# Designing a minibinder against ZapA

A phenylalanine sits on a helix of the cell division protein ZapA from Eikenella, with acidic residues on one side and a methionine on the other. It marks the site for a 93-residue minibinder. All structures and binding outcomes here are computational predictions, not experimental measurements.

The target, possibly one domain of the protein: MDSIDIFIDSYLDISFRAMTREGITDDDCDNLINSLSVVKGEYQDKDCIPKKLVNVFIDMLLYLWHCLEQQENIYNNIEQANKLKYLVNQLQYIASSMTAS

The starting binder: SWPRAADMTPEQRAEFRDEVQAALRQLQADFRSGKIDAETFLRRLLAIAEEVEAVGTENAPDLFQIIRHLLKWFRRKNGSEGTEEVAELLRRH

Modelled complex:
Amino acid sequence: MDSIDIFIDSYLDISFRAMTREGITDDDCDNLINSLSVVKGEYQDKDCIPKKLVNVFIDMLLYLWHCLEQQENIYNNIEQANKLKYLVNQLQYIASSMTAS
Amino acid sequence: SWPRAADMTPEQRAEFRDEVQAALRQLQADFRSGKIDAETFLRRLLAIAEEVEAVGTENAPDLFQIIRHLLKWFRRKNGSEGTEEVAELLRRH
Repeated sequence: MDSIDIFIDSYLDISFRAMTREGITDDDCDNLINSLSVVKGEYQDKDCIPKKLVNVFIDMLLYLWHCLEQQENIYNNIEQANKLKYLVNQLQYIASSMTAS
Repeated sequence: SWPRAADMTPEQRAEFRDEVQAALRQLQADFRSGKIDAETFLRRLLAIAEEVEAVGTENAPDLFQIIRHLLKWFRRKNGSEGTEEVAELLRRH
């Protein structure tokens, strides 16, 4: 299983658990962030990234942020909102660094 | 069975949202553990999506996004065979 598939599988599982209020842990966040960091390392010398990874970047920018706002503003779960804020910020930083030309 | 969202109190709408979230969590867990096969998973997912559509809650876009997310997860585990009916419903929303 290549590094992109590892990241995508982890992202879909963790984001679904957050969206359905099962909850995510600090380890979940670190593992997902680290999996994207591995992908970044493999692609830092390349001029392109696969479409399936771009699809996930679009998805996470729209829906993890929305999920964070729901945890904070609808469900009053500040502990989960803070974990999501950390996760989103780290993933966005890595994704931005991979896609800047 | 749930009434249409226009006939719900705010408390009923919140309860419906909670029930859908819980049903989707249980559906994922059942498939992950092997309690149900792919055909059963997709049939139940479609039933949940149809219920969200019929109720028409103002939270329906968020619920459809969660359902779309679960379908993406399922496709990674099992492939896209049999997912067309759920995907078509989701495209309407």

Binder helices 1 and 3 face the site. Each design makes two swaps in the binder and is compared with the parent sequence, the best so far. Swaps carry forward only when a design scores above its parent.

1. Q: What do D18N and R76Y do? Binder Asp18 forms a salt bridge with target Arg21, while Arg76 pairs with target Asp5 and Asp9 and lies against Ile8 and Leu12.

A: The design scores far below the parent sequence. Asn18 and Tyr76 hydrogen-bond to the target, but neutral side chains cannot form salt bridges. Lost charge pairing probably costs more than binder Lys77 recovers by reaching target Asp9.

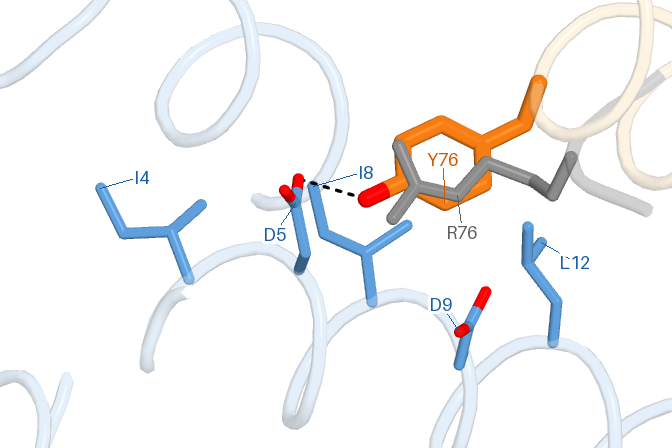
R76Y beside target Asp5, Ile8, Asp9 and Leu12, with the old side chain gray, the new one orange and target residues blue. In every panel, a dashed line is a polar contact in that particular model; only those that persist from model to model count as bonds in the text.

2. Q: How do H69L and L70F fare? Binder His69 hydrogen-bonds to target Ser15 and touches Met19, and Leu70 rests on target Phe16.

A: This pair scores below the parent. Leu69 keeps Met19 but cannot bond to Ser15. Phe70 still meets Phe16, while binder Trp73 loses target Asp13, so the larger ring may disturb its neighbors.

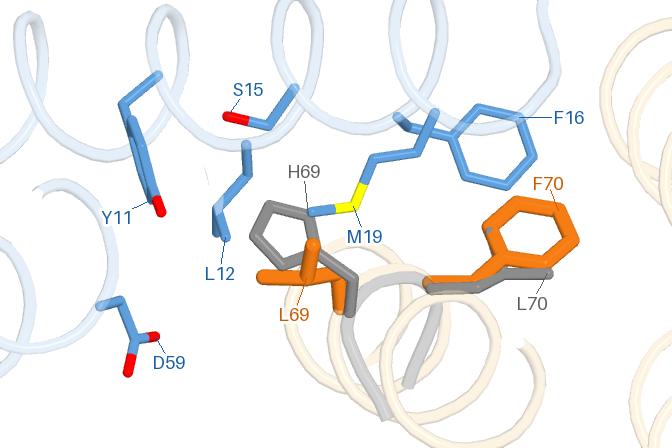
H69L and L70F near target Ser15, Phe16 and Met19.

3. Q: What about L24E with Q65V? Binder Leu24 sits against target Phe16, and Gln65 hydrogen-bonds to target Tyr63.

A: The result is far below the parent. Glu24 finds no lasting partner, Val65 meets target Asp59, Leu62 and Tyr63, and the binder shifts, breaking the bridge to target Arg21. A carboxylate is probably a poor neighbor for the nonpolar Phe16 ring.

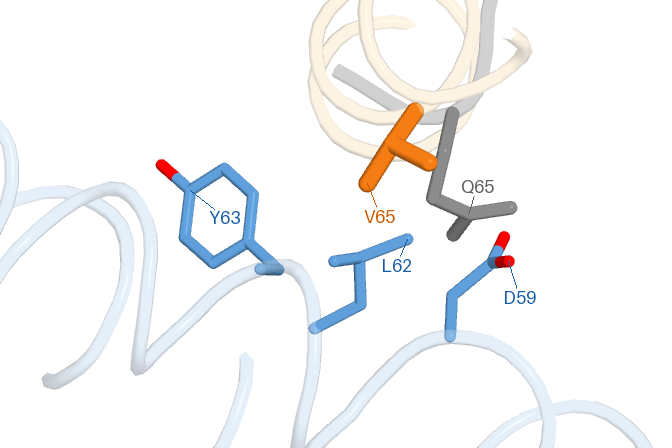
Q65V near target Asp59, Leu62 and Tyr63, with the old binder laid onto the new pose.

4. Q: What happens with L24T and D62E? Binder Leu24 contacts target Phe16, and Asp62 hydrogen-bonds to target His66 and Gln70.

A: The design scores about level with the parent. Thr24 still touches Phe16, and Glu62 keeps Gln70 but lets go of His66. Threonine's methyl group may preserve enough nonpolar contact.

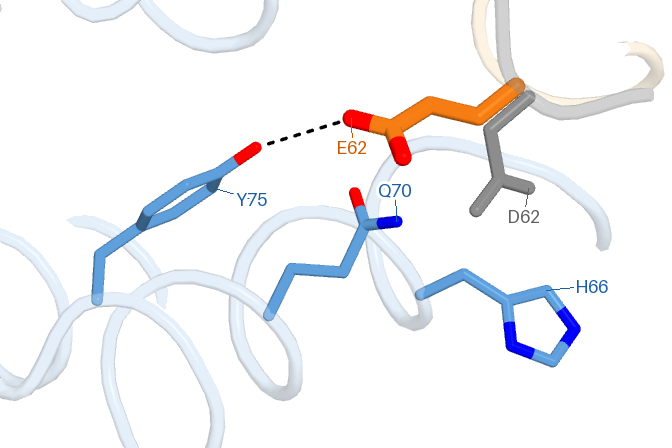
D62E beside target His66 and Gln70.

5. Q: Where do D62W and Q65A lead? Binder Asp62 hydrogen-bonds to target His66 and Gln70, and Gln65 to target Tyr63.

A: The design scores above the parent sequence and replaces it. Trp62 spreads across target Met19, Tyr63, His66, Cys67 and Gln70, while Ala65 still touches Tyr63. The broad indole ring probably buries enough surface to outweigh the lost hydrogen bonds, though the swaps share the credit.

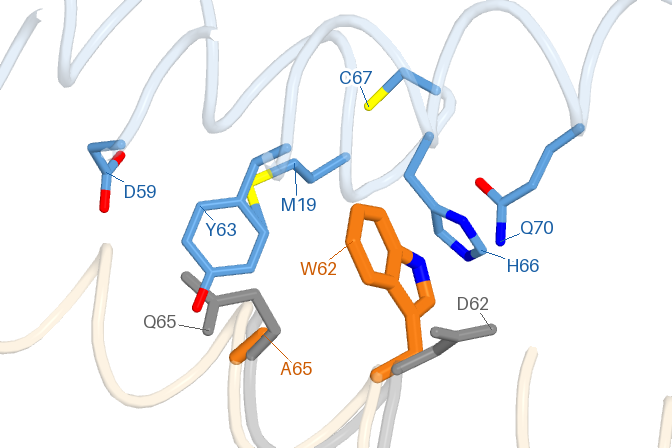
D62W and Q65A among target Met19, Tyr63, His66, Cys67 and Gln70.

6. Q: What comes of R25E and R76H? Binder Arg25 bonds to the backbone of target Thr20 and lies against Glu22, and Arg76 bridges target Asp5 and Asp9.

A: Together they score far below the parent. Glu25 makes hydrogen bonds but brings its negative charge close to Glu22, and His76 keeps nearby contacts without the salt bridges. Both acidic spots probably prefer a positive partner.

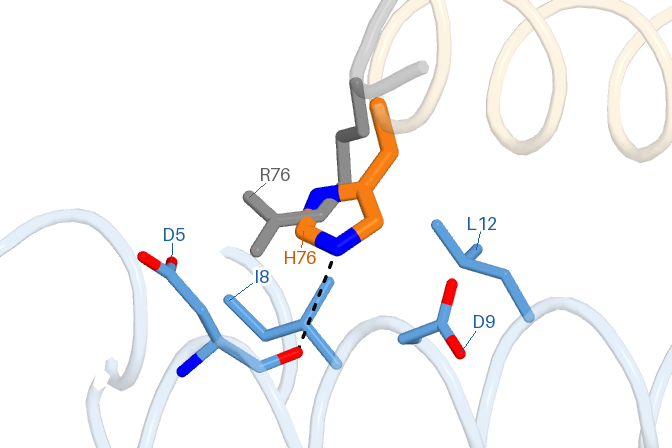
R76H near target Asp5, Ile8, Asp9 and Leu12.

7. Q: How about R17V and H69N? Binder Arg17 bonds to target Tyr75 but sits near the like-charged target Arg21. His69 now touches target Met19 and Tyr63 and bonds to Asp59.

A: This design scores above the parent and becomes the new parent sequence. Val17 makes no steady contact, while Asn69 bonds to Ser15 and stays against Met19. Relief of charge repulsion may help, as may the new bond, but their effects cannot be separated.

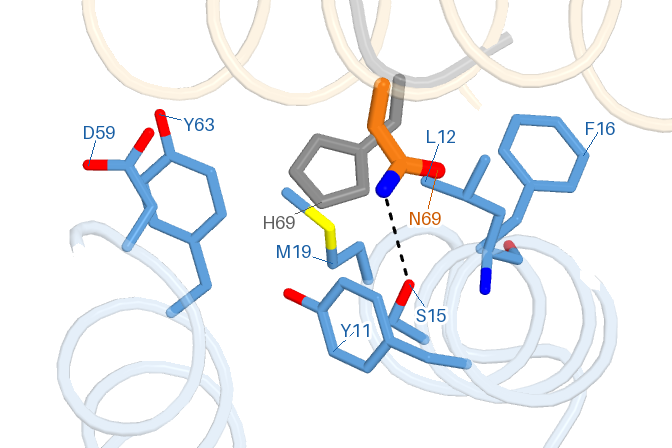
H69N near target Ser15, Met19, Asp59 and Tyr63.

8. Q: What do Q21E and W62F change? Binder Gln21 bonds to target Arg21 and the Met19 backbone, and Trp62 covers the target patch from Met19 to Gln70.

A: The design lands below the parent. Glu21 gains a salt bridge to Arg21 but gives up the backbone bond, and Phe62 misses Tyr63. The new charge pair apparently does not repay those losses.

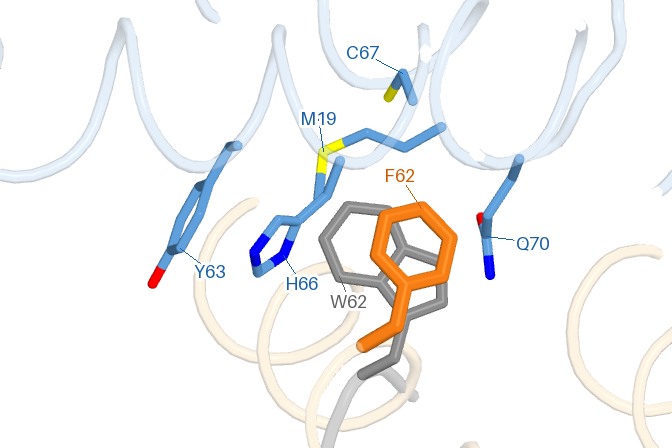
W62F among target Met19, Tyr63, His66, Cys67 and Gln70.

9. Q: How do W62L and K72M compare? Binder Trp62 fills the patch around target Cys67, and Lys72 touches target Leu12 and bonds to Asn55.

A: They score below the parent. Leu62 retains only Met19 and a backbone bond to Gln70, while Met72 meets Leu12 and Asp59 but loses Asn55. Leucine is likely too small to cover the patch.

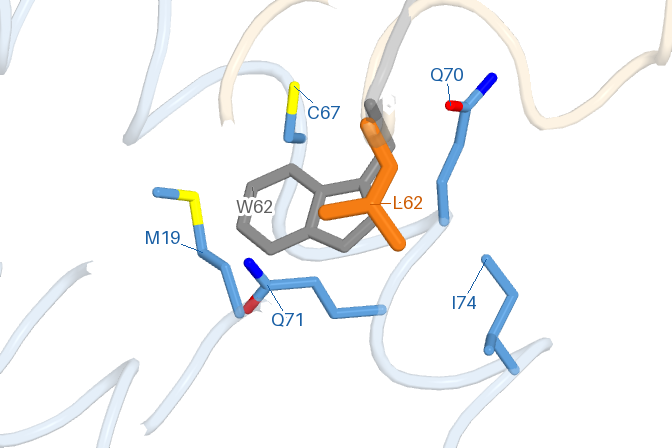
W62L near target Met19, Cys67 and Gln70, with the old binder laid onto the new pose.

10. Q: What follows from N69G and K72E? Binder Asn69 contacts target Ser15 and Met19, and Lys72 contacts target Leu12 and Asn55.

A: The design scores much the same as the parent. Gly69 only grazes Leu12, and Glu72 stays against it. The bonds to Ser15 and Asn55 seem dispensable, which weakens the Ser15 explanation for designs 2 and 7.

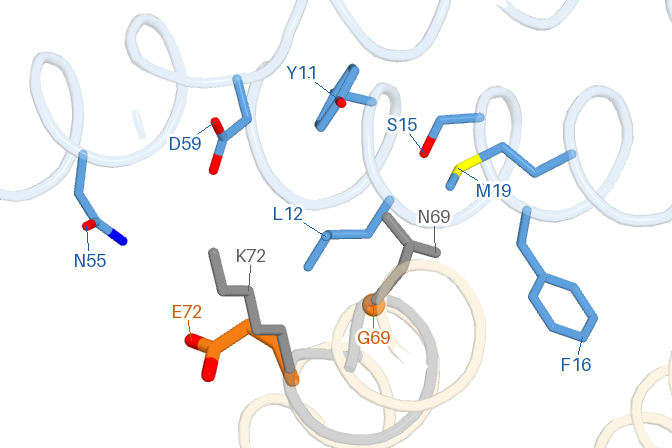
N69G and K72E near target Leu12, Ser15, Met19 and Asn55.

11. Q: What about W62I and L70I? Binder Trp62 lies across the patch around target Cys67, and Leu70 meets target Phe16.

A: This one falls far below the parent. Ile62 reaches only Gln70, while Ile70 keeps Phe16. Lost coverage probably hurts, and isoleucine's branch near the backbone may suit the helix less well.

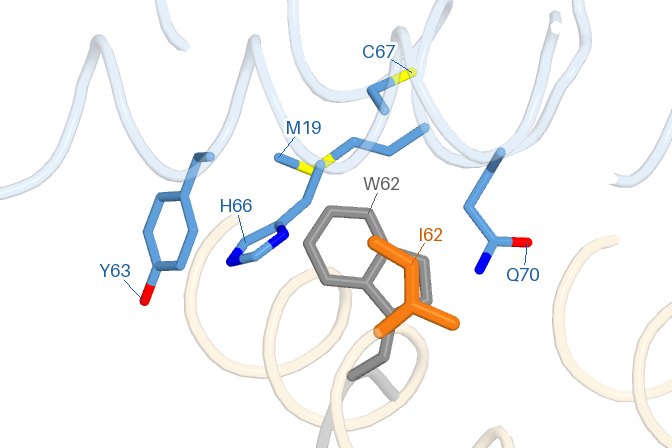
W62I near target Met19, Tyr63, His66, Cys67 and Gln70.

12. Q: How do W62V and A65F do? Binder Trp62 and Ala65 both touch target Tyr63, with Trp62 extending over the neighboring patch.

A: The pair scores below the parent. Val62 holds only Met19, and Phe65 meets target Leu62, Tyr63 and His66. A ring one helical turn away apparently cannot stand in for tryptophan.

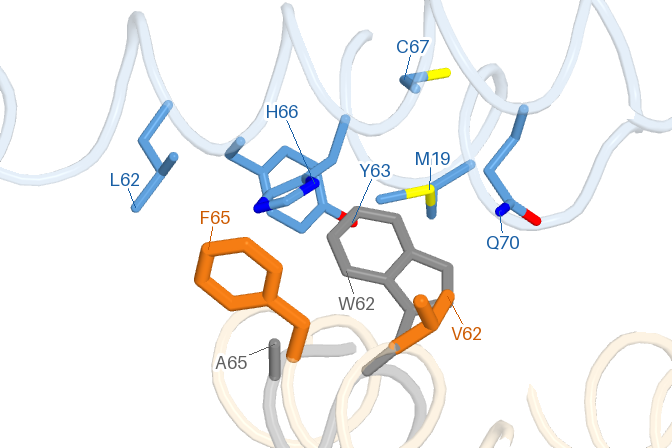
W62V and A65F near target Met19, Leu62, Tyr63 and His66.

13. Q: What results from W62S and R76A? Binder Trp62 covers the patch around target Cys67, and Arg76 pairs with target Asp5 and Asp9.

A: The score is below the parent's. Ser62 hydrogen-bonds to His66 and Gln70, while Ala76 just brushes Leu12. Lost burial and salt bridges are likely causes, though the contacts do not explain why other swaps at 76 accompany larger drops.

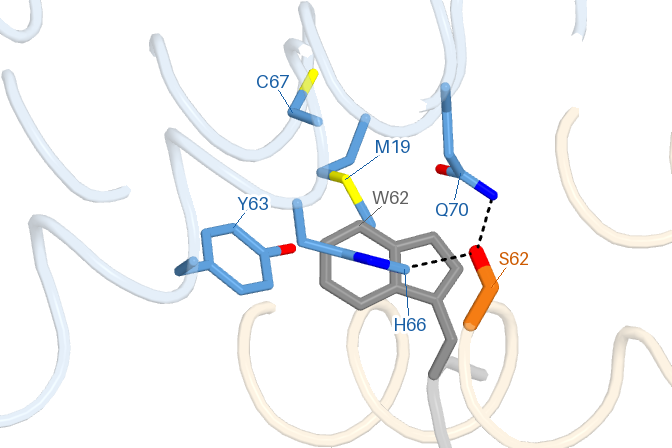
W62S near target Met19, His66, Cys67 and Gln70.

14. Q: Where do A65Y and R76N land? Binder Ala65 touches target Tyr63, and Arg76 spans target Asp5, Ile8, Asp9 and Leu12.

A: They score far below the parent. Tyr65 adds target Met19 and a bond to Asp59, but Asn76 only skims the surface. Short and neutral, asparagine probably cannot supply the reach or charge this spot favors.

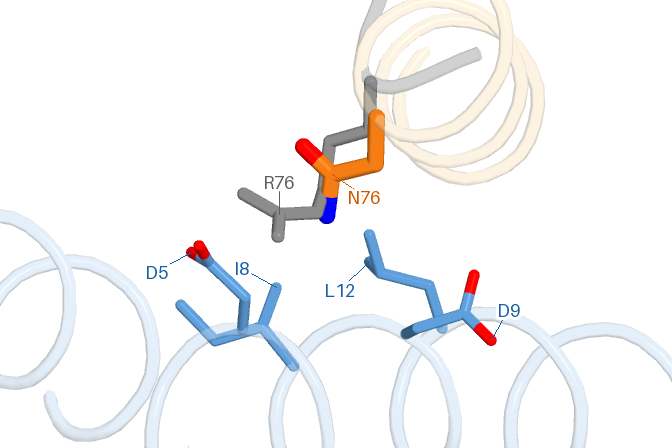
R76N near target Asp5, Ile8, Asp9 and Leu12.

15. Q: What do D18E and L24Y bring? Binder Asp18 pairs with target Arg21, and Leu24 leans on target Phe16.

A: The design comes in far below the parent. Glu18 loses the salt bridge despite keeping its charge, and Tyr24 has no stable target contact. Side-chain length and shape seem to matter at one or both positions.

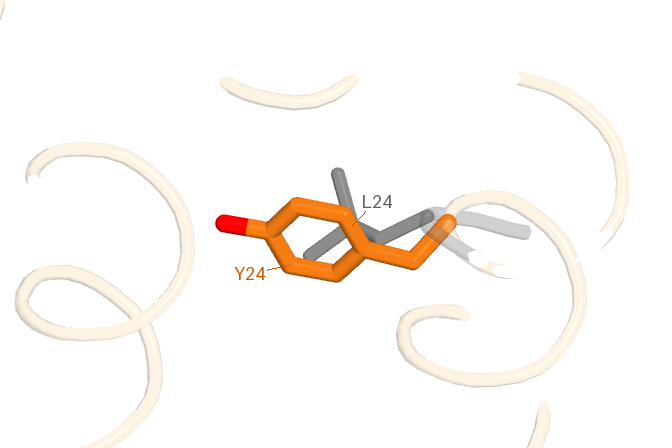
L24Y, with the old binder laid onto the new pose and no target residue close enough to draw.

16. Q: What happens with R32E and K77R? Binder Arg32 pairs with target Asp13 but sits near target Arg17, and Lys77 has no steady partner.

A: The design scores about even with the parent. Neither new residue holds on to the target. Attraction to Asp13 and repulsion from Arg17 may have roughly cancelled for Arg32.

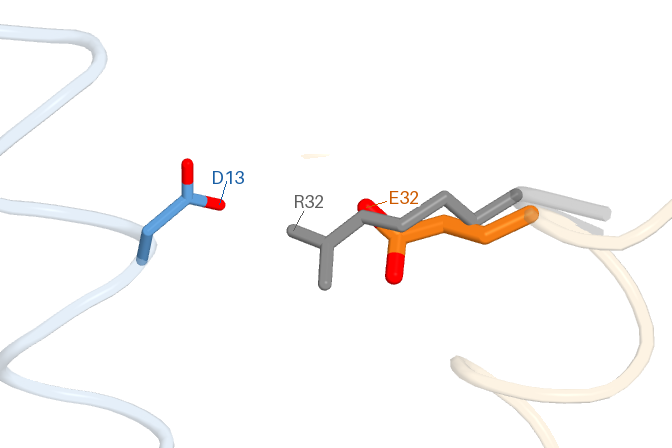
R32E beside target Asp13.

17. Q: How do R25E and R32S fare? Binder Arg25 contacts target Thr20 and Glu22, and Arg32 pairs with target Asp13.

A: They score far below the parent. Glu25 makes only glancing contact with Phe16 and Thr20, and Ser32 leaves the interface. Since design 16 tolerates losing Arg32, the likelier cause is the negative charge placed near Glu22.

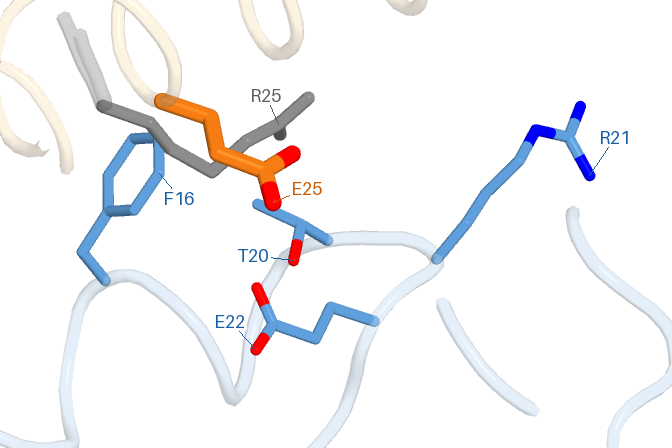
R25E near target Phe16, Thr20, Arg21 and Glu22.

18. Q: What about D18A and A65E? Binder Asp18 bridges to target Arg21, and Ala65 rests against target Tyr63.

A: The design scores below the parent. Ala18 loses the bridge, and Glu65 bonds to Tyr63 while binder Trp62 loses touch with that ring. The missing charge pair, crowding by Glu65, or both may be responsible.

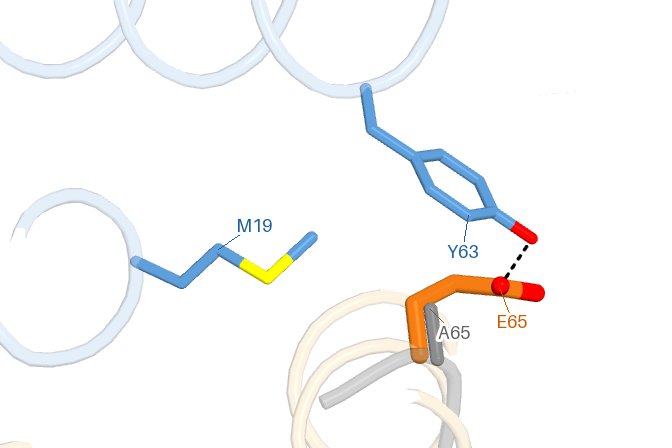
A65E near target Met19 and Tyr63.

The best overall is design 7, carrying R17V, D62W, Q65A and H69N. It scores far above the starting binder, and its interface is predicted with confidence.

Its sequence: SWPRAADMTPEQRAEFVDEVQAALRQLQADFRSGKIDAETFLRRLLAIAEEVEAVGTENAPWLFAIIRNLLKWFRRKNGSEGTEEVAELLRRH

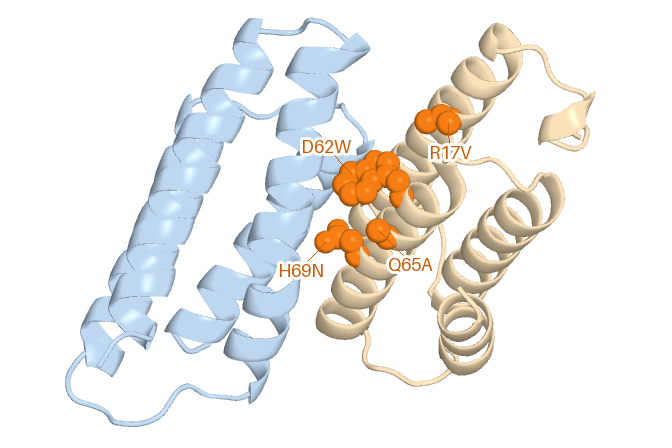
The final complex, with the target pale blue, the binder pale orange and side chains that differ from the start as orange spheres.

What does this target want? Paired swaps make each assignment an inference, but the predictions favor tryptophan at binder position 62, covering target Met19, Tyr63, His66, Cys67 and Gln70, with a small alanine at 65. Around target Phe16 they favor leucine at 70 and a compact, uncharged residue at 24, either leucine or threonine.

They also favor matched charges: binder Arg76 against target Asp5 and Asp9, Arg25 beside Thr20 and Glu22, and Asp18 against Arg21. Binder Val17 and Asn69 are favored as a pair, while positions 32, 72 and 77 look more forgiving. The predictions argue against shrinking Trp62, replacing Arg76 or Asp18, putting glutamate at 24 or 25, and placing aromatic rings at 24 or 70.